# Fitting a nanobody to a bacterial Bro-N domain

A tryptophan, set in a helix with leucines further along it, is the most distinctive residue of the site considered here. It belongs to a bacterial Bro-N domain-containing protein, and the binder was a 126-residue nanobody.

The target sequence: MSNDIKLFEGNQIRSSWDNEKEEWYFSIVDIIGVLTDSKDSGAYWRKLKQRLKEEGSEVVTFCHVLKLKSPKDGKMYKTDVAS

The starting nanobody: QVQLVESGGGLVQAGGSLRLSCAASGRTLNNFLVGWFRQAPGKEREIVGAIIYSLAIPYYADSVRGRVTISRDYAQNTVYLQMNSLKPEDTAVYYCAALRLAGGVLSLGADSFDYWGQGTQVTVSS

Structure prediction before any mutation:
């Protein structure tokens, strides 16, 4: 099995559980960092987000901003998330 | 339940390009990871790449990185695999597969994908 990537187990994808909707939300920038070779996942997301808006995609309605704890310093930062 | 149908396979000369399509029906791919796999004769099925359908975030296997692009048409419920600079080693049956994203655990192994198309043959001649 040569391409077994576990995005959640032992990964660096920040997540948050929403009790009301009973859904997990995941940091989009962290997903980009795991899946792509981008050296700047924030820049990647900013370009992608603009392209999705121009496309008229419904995905914009699924994007939210949550405060998530940074693993680097333990501080809370506003983070774009998706479920 | 999702039905996947691949198309666009065929015979192409080495160095050429080919675009495969995976059209889905039965339900939208919005909550799916869609993968492209290939299987050459006598070999195990291997991932070529994948895309988180809703976000259009792609993953590419190292063996094809730089030569393929995975994209999707959100409104058409369709995923594409664009392959360039094709080599005879790329000869295989190419499969589209879908995995429902739930629970936050994600594996790119073939065993993790629930829905599969029937495959489309790609043959690269030298």
């Amino acid at each position: 099995m040569s391409n077994d990537i576990k995005l959640f187990e032992g990964n660096q994808i920040r997540s948050s559980w929403d009790n009301e909707k009973e859904e997990w939300y995941f940091s989009i920038v962290d997903i980009i960092g795991v899946l792509t070779d981008s050296k700047d996942s924030g820049a990647y997301w900013r370009k992608l987000k603009q392209r999705l808006k121009e496309e008229g995609s419904e995905v914009v309605t699924f994007c939210h901003v949550l405060k998530l704890k940074s693993p680097k310093d333990g501080k809370m930062y506003k983070t774009d998330v998706a479920s | 339940q999702v039905q996947l149908v691949e198309s666009g396979g065929g015979l192409v000369q080495a160095g050429g390009s080919l675009r495969l399509s995976c059209a889905a029906s039965g339900r939208t791919l919005n909550n799916f990871l869609v993968g492209w796999f290939r299987q050459a004769p006598g070999k195990e099925r291997e991932i070529v790449g994948a895309i988180i359908y809703s976000l259009a975030i792609p993953y590419y296997a190292d063996s094809v990185r730089g030569r393929v692009t995975i994209s999707r048409d959100y409104a058409q419920n369709t995923v594409y695999l664009q392959m360039n600079s094709l080599k005879p080693e790329d000869t295989a049956v190419y499969y589209c597969a879908a995995l429902r994203l739930a629970g936050g655990v994600l594996s790119l192994g073939a065993d993790s994908f629930d829905y599969w198309g029937q495959g489309t043959q790609v043959t690269v001649s030298s």

All the structures and outcomes here were computed, and none was tested at the bench. Residues are numbered sequentially along each chain, without an antibody numbering scheme. Every substitution was made in the nanobody, on the best design so far. At first that was the starting sequence, which had no reliable modelled position on the target.

## 1. I57K/L108D

The first mutant, I57K/L108D, had lower predicted affinity than the start. It put charges in place of hydrophobic side chains in CDR2 and CDR3. Neither sequence docked convincingly, so no contacts could explain the drop.

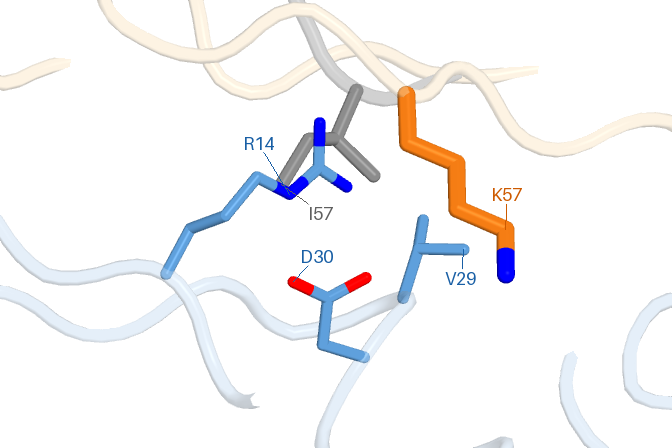
I57K near the target's Arg14, Val29 and Asp30, with the old binder overlaid on the new pose, the old side chain in gray, the new one in orange and target residues in blue. Each close-up shows one of several predicted models, with close polar atoms joined by dashes; only those that persist from model to model count as bonds in the text.

## 2. L55P

With L55P in CDR2, predicted affinity also fell. Proline restricts the backbone and offers less hydrophobic reach than leucine, but with both poses uncertain, the cause stayed open.

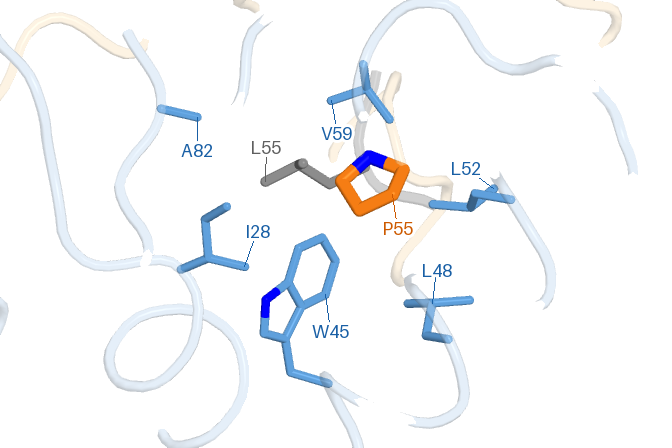
L55P with the target's Ile28, Trp45, Leu48 and Val59.

## 3. L108N/D111S

Next came L108N/D111S in CDR3, and predicted affinity was lower. The pair removed a hydrophobic side chain and a negative charge. There was still no dependable interface from which to read either effect.

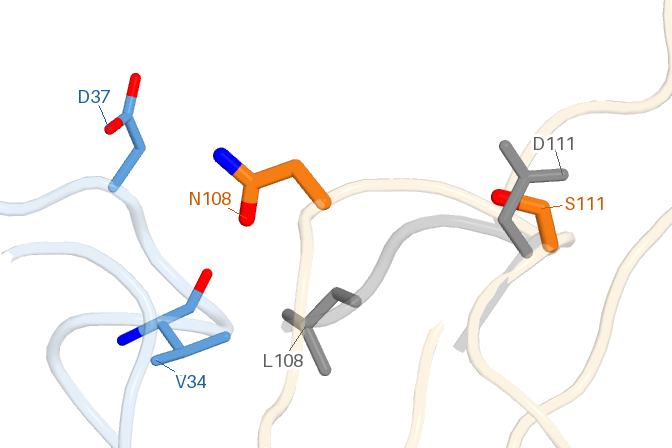
L108N/D111S by the target's Val34 and Asp37, with the old binder overlaid on the new pose.

## 4. L106Y/L108I

L106Y/L108I, also in CDR3, lowered predicted affinity. These substitutions changed shape while keeping much of the hydrophobic character. The mutant found no settled position either, and the starting sequence remained the best design so far.

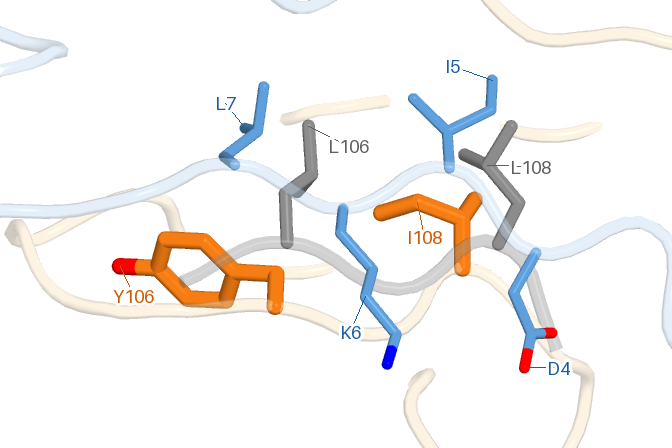
L106Y/L108I alongside target residues Asp4 to Leu7, with the old binder overlaid on the new pose.

## 5. L99T/G103P

For L99T/G103P in CDR3, predicted affinity was far higher. A well-defined complex appeared, in which the nanobody's Pro103 lay against Trp24 and Phe26 on a strand of the target. Thr99 made no consistent contact with the target.

Proline's ring sits well on aromatic faces, and it stiffens a loop where glycine leaves it flexible. That may have helped, but Thr99 could also have reshaped the loop, and the two were never separated. Both were carried forward.

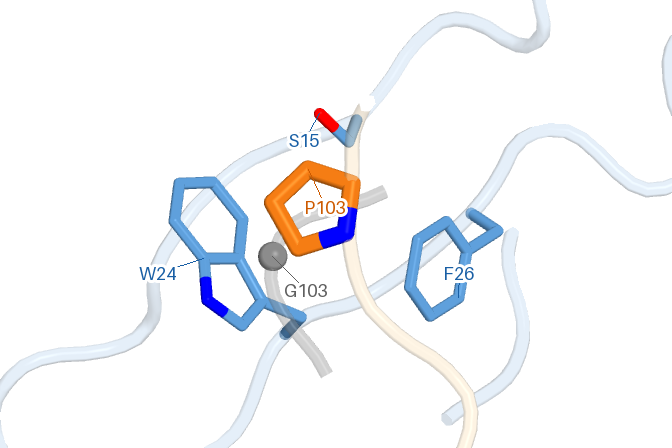
G103P with the target's Ser15, Trp24 and Phe26, with the old binder overlaid on the new pose.

## 6. Y59P

Predicted affinity dropped with Y59P in CDR2. The nanobody's Tyr59 had rested on the target's Leu35, whereas proline held no lasting contact, and the pose moved.

The binder's Ile52 left the target's Ile31 and Leu35, and its Ser54 left Phe62. New contacts, from binder Tyr53 to target Ala82 and Ser83 and from binder Leu55 to target Leu48, apparently did not compensate. The tyrosine may have helped hold CDR2 in place.

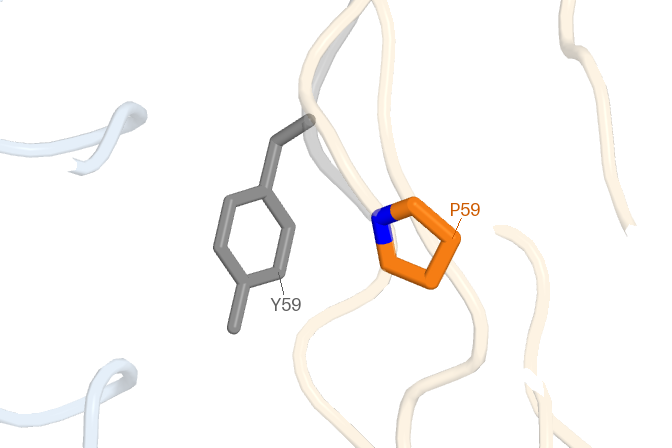
Y59P, with the old binder overlaid on the new pose and no target residue near enough to draw.

## 7. I52L

I52L in CDR2 raised predicted affinity and was kept. Isoleucine had touched the target's Ile31 and Leu35, while leucine touched only Ile31. Elsewhere, binder Leu101 gained the target's Phe8, binder Ser54 and Leu55 lost Phe62, and Leu55 also lost Ala82.

These contacts do not obviously explain an improvement. Leucine branches further from the backbone than isoleucine, and perhaps let the loops settle more comfortably.

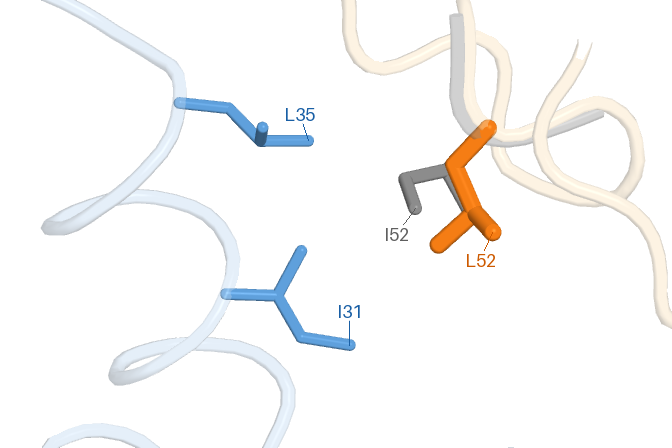
I52L beside the target's Ile31 and Leu35.

## 8. L52N/P103T

The mutant L52N/P103T came out far lower in predicted affinity. The complex lost its definition, and with it the packing of binder Leu52 on target Ile31 and of binder Pro103 on target Trp24 and Phe26. Both replacements brought polar groups to hydrophobic surfaces, so either could have been responsible.

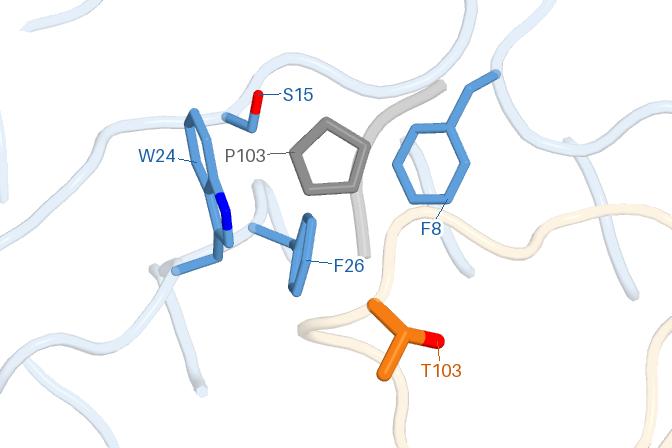
P103T near the target's Phe8, Trp24 and Phe26, with the mutant overlaid on the earlier design's pose.

## 9. L55A

A single substitution in CDR2, L55A, sent predicted affinity sharply lower. The nanobody's Leu55 had nestled among the target's Ile28, Val59 and Trp45, the helical tryptophan. With alanine there, no reliable pose remained.

Alanine is also nonpolar, so the likely problem was size: a methyl group cannot fill the space that leucine occupied.

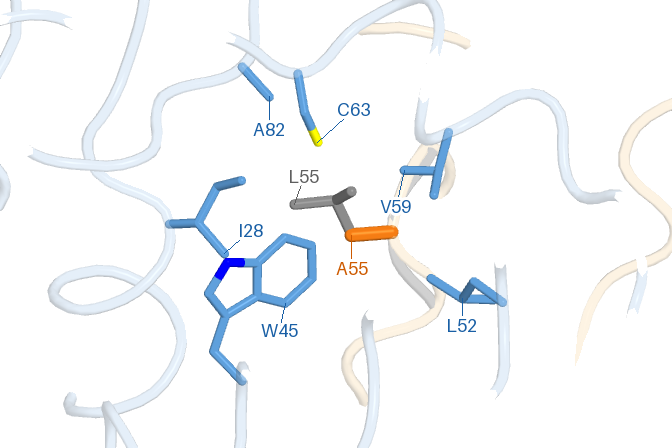
L55A among the target's Ile28, Trp45, Leu52 and Val59.

## 10. S54F/I57T

When S54F/I57T was made in CDR2, predicted affinity was much lower. Binder Ser54 had only grazed the target's Val59 and Ser83, while binder Ile57 had fitted against Ile32, Leu35 and Leu48. The mutant could not be placed with confidence.

Threonine is shorter than isoleucine and would bring a hydroxyl to that oily patch, and phenylalanine adds considerable bulk. This pair alone could not apportion the loss.

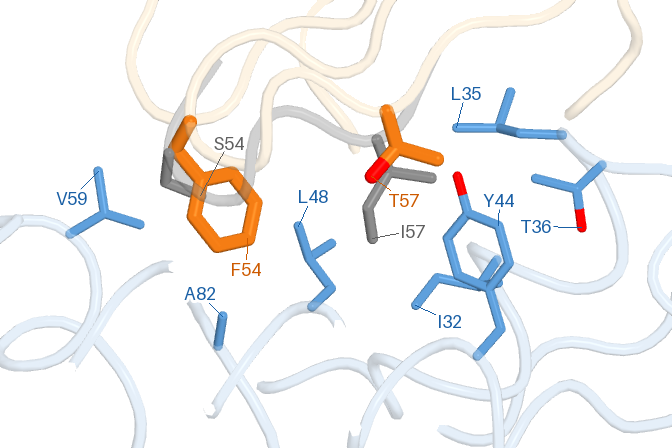
S54F/I57T with the target's Ile32, Leu35, Leu48 and Val59.

## 11. L101T/L106A

L101T/L106A in CDR3 brought a large fall in predicted affinity. Binder Leu101 had covered the target's Phe8 and Phe26, but threonine merely brushed Phe26. Binder Leu106 had leaned on the target's Leu7 and Phe8 and shared a backbone hydrogen bond with Leu7. Alanine kept only a faint touch on Phe8.

Shortening both side chains probably left this hydrophobic surface poorly covered. Notably, the backbone bond went too, although alanine has the same backbone groups.

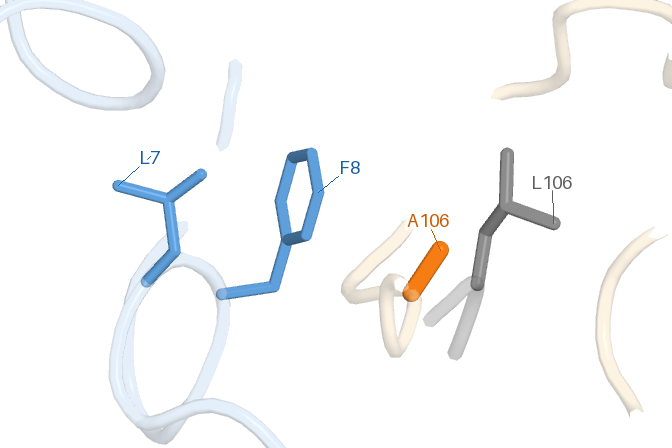
L106A next to the target's Leu7 and Phe8.

## 12. Y59W

Predicted affinity was lower for Y59W in CDR2. The tyrosine had by now been in contact with the target's Ile5 and Leu35. Tryptophan kept Leu35 and exchanged Ile5 for Leu7, and the salt bridge from the nanobody's framework Arg65 to the target's Asp37 disappeared. The larger ring may have disturbed the fit nearby.

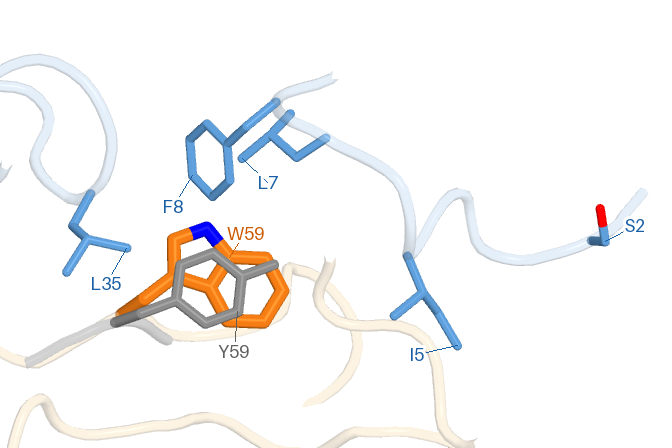
Y59W with the target's Ile5, Leu7 and Leu35.

## 13. N30S/Y59R

N30S/Y59R, spanning CDR1 and CDR2, left predicted affinity far lower. Binder position 30 skimmed the target's Ser83 both before and after. Arg59 still lay on the target's Leu35 and added a hydrogen bond to its backbone, but lost Ile5. Binder Leu106 also slipped off the target's Leu7.

The contacts pointed toward position 59, though it was not isolated. The new hydrogen bond was evidently not enough to offset the losses.

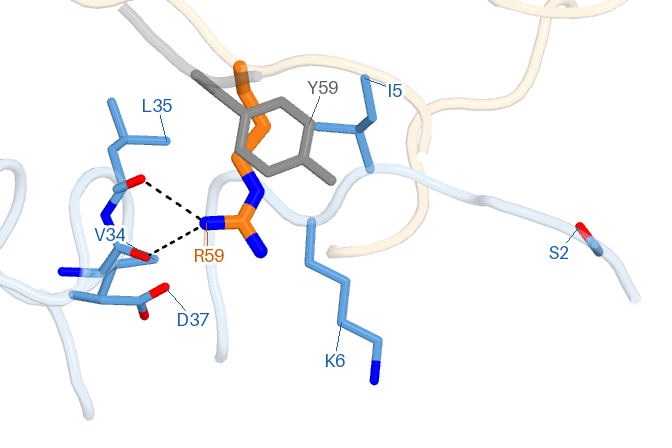
Y59R with the target's Ser2, Ile5, Leu35 and Asp37.

## 14. S54F

On its own, S54F in CDR2 lowered predicted affinity. Where serine had hardly reached the target's Val59 and Ser83, phenylalanine pressed on Val59 and Phe62. However, binder Arg65 lost its salt bridge to target Asp37, and binder Leu101 and Leu106 both lost target Phe8.

The local gain seems to have come at the expense of the wider interface. This drop was smaller than that of S54F/I57T, suggesting that Thr57 had added damage of its own.

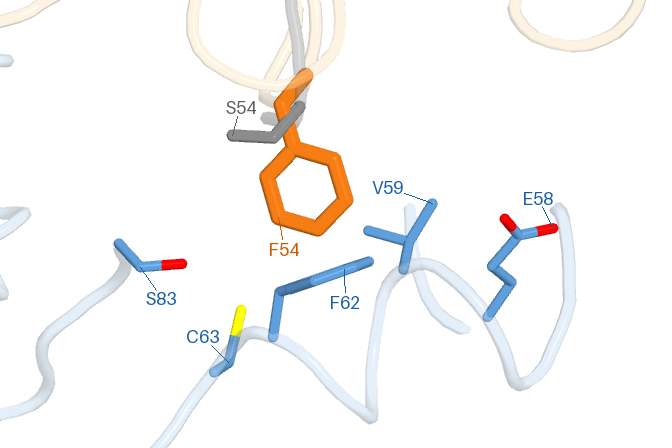
S54F near the target's Val59, Phe62 and Ser83.

## 15. L55V/I57R

With L55V/I57R in CDR2, predicted affinity fell steeply. No trustworthy pose survived to preserve the contacts of binder Leu55 with target Ile28, Trp45 and Val59, or of binder Ile57 with target Ile32, Leu35 and Leu48. Valine has less reach than leucine, and arginine's charge is costly to bury. Either or both may have mattered.

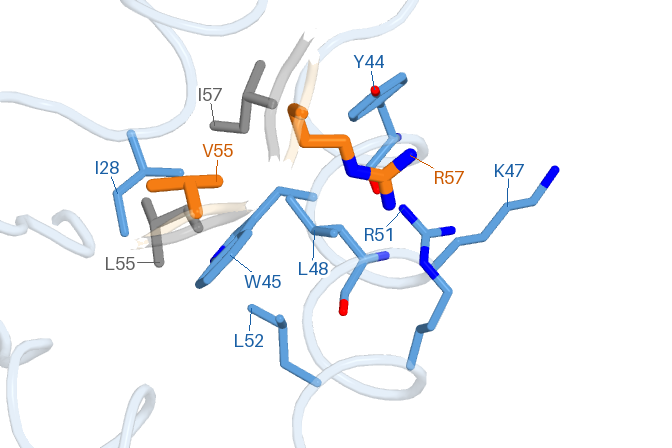
L55V/I57R near the target's Ile28, Tyr44, Trp45 and Leu48, with the mutant overlaid on the earlier design's pose.

## 16. N30L/A102P

N30L/A102P, in CDR1 and CDR3, left predicted affinity essentially unchanged. Leu30 lost asparagine's slight contact with the target's Ser83. Alanine at 102 had brushed the target's Phe8 and Phe26, and proline brushed only Phe26.

The pose shifted. Binder Leu101 traded target Phe8 for Ile31, Leu106 traded Leu7 for Ile13, and Pro103 lost Phe26. Gains and losses perhaps cancelled, and the pair was not carried forward.

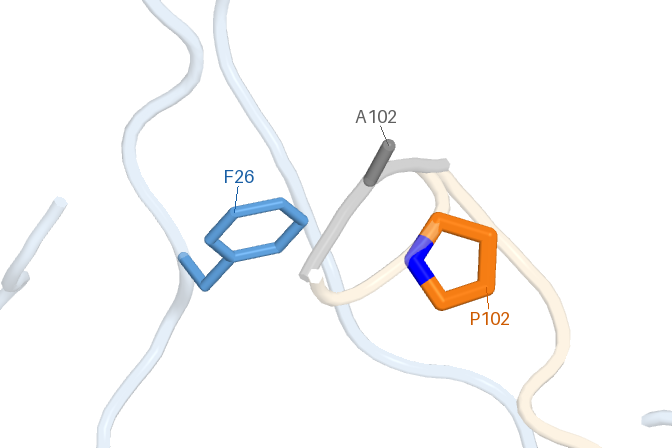
A102P beside the target's Phe26.

## 17. L101M

For L101M in CDR3, predicted affinity was higher, and the substitution was kept. Leucine had contacted the target's Phe8 and Phe26, while methionine retained Phe26 and reached Leu7 instead. Binder Ile57 also gained the target's Ile31, and binder Ser107 gained Lys6.

Methionine is hydrophobic but unbranched and flexible, which may have let it follow this surface and seat the loops more closely.

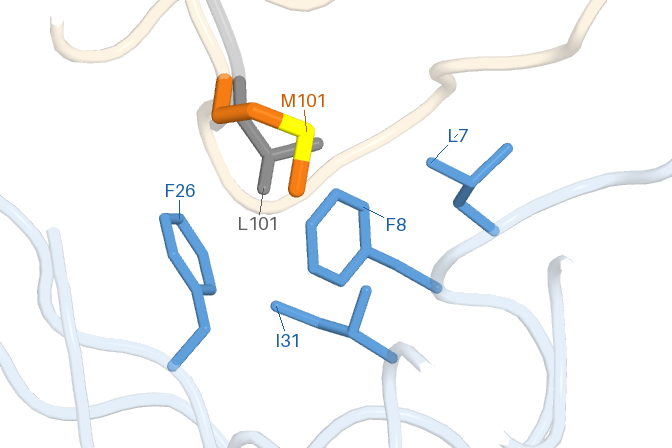
L101M among the target's Leu7, Phe8, Phe26 and Ile31.

## The resulting design and what the target wants

The best design overall carried I52L/L99T/L101M/G103P. Its modelled interface was confident, and its predicted affinity was far higher than that of the start.

Its sequence: QVQLVESGGGLVQAGGSLRLSCAASGRTLNNFLVGWFRQAPGKEREIVGAILYSLAIPYYADSVRGRVTISRDYAQNTVYLQMNSLKPEDTAVYYCAATRMAPGVLSLGADSFDYWGQGTQVTVSS

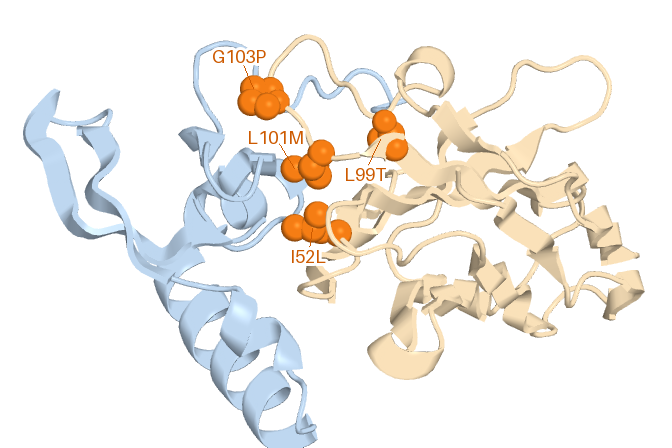
The whole final complex, with the target in pale blue, the nanobody in pale orange and the side chains that differ from the start as orange spheres.

The predictions favored well-fitted hydrophobic side chains in two regions. On the target's helices, CDR2 placed Leu55 against Ile28 and Trp45, Leu52 against Ile31, and Ile57 against Ile31, Ile32, Leu35 and Leu48. Tyrosine was preferred at binder position 59, where it spanned the target's Ile5 and Leu35 and hydrogen-bonded to the backbone of Ser2.

In CDR3, the predictions favored methionine at 101, against the target's Leu7 and Phe26, and proline at 103, against Trp24 and Phe26, introduced together with Thr99. Binder Leu106 and Leu108 formed backbone hydrogen bonds with the target's Leu7 and Ile5 respectively, while their side chains covered Phe8, Ile5 and Leu7.

Polar contacts completed the modelled interface. Binder Asn31 and Ser54 hydrogen-bonded to the target's Ser83, and binder Arg65 paired with Asp37. Binder positions 30 and 102 looked more tolerant, on the evidence of one paired change.

What the predictions argued against was shrinking Leu55, adding bulk at 54, or replacing Tyr59. Mutants with shorter, polar or charged residues at 52, 57, 101, 103 or 106 also fared poorly, though always as pairs. Above all, they favored side chains that filled their own space while leaving the contacts of both loops in place.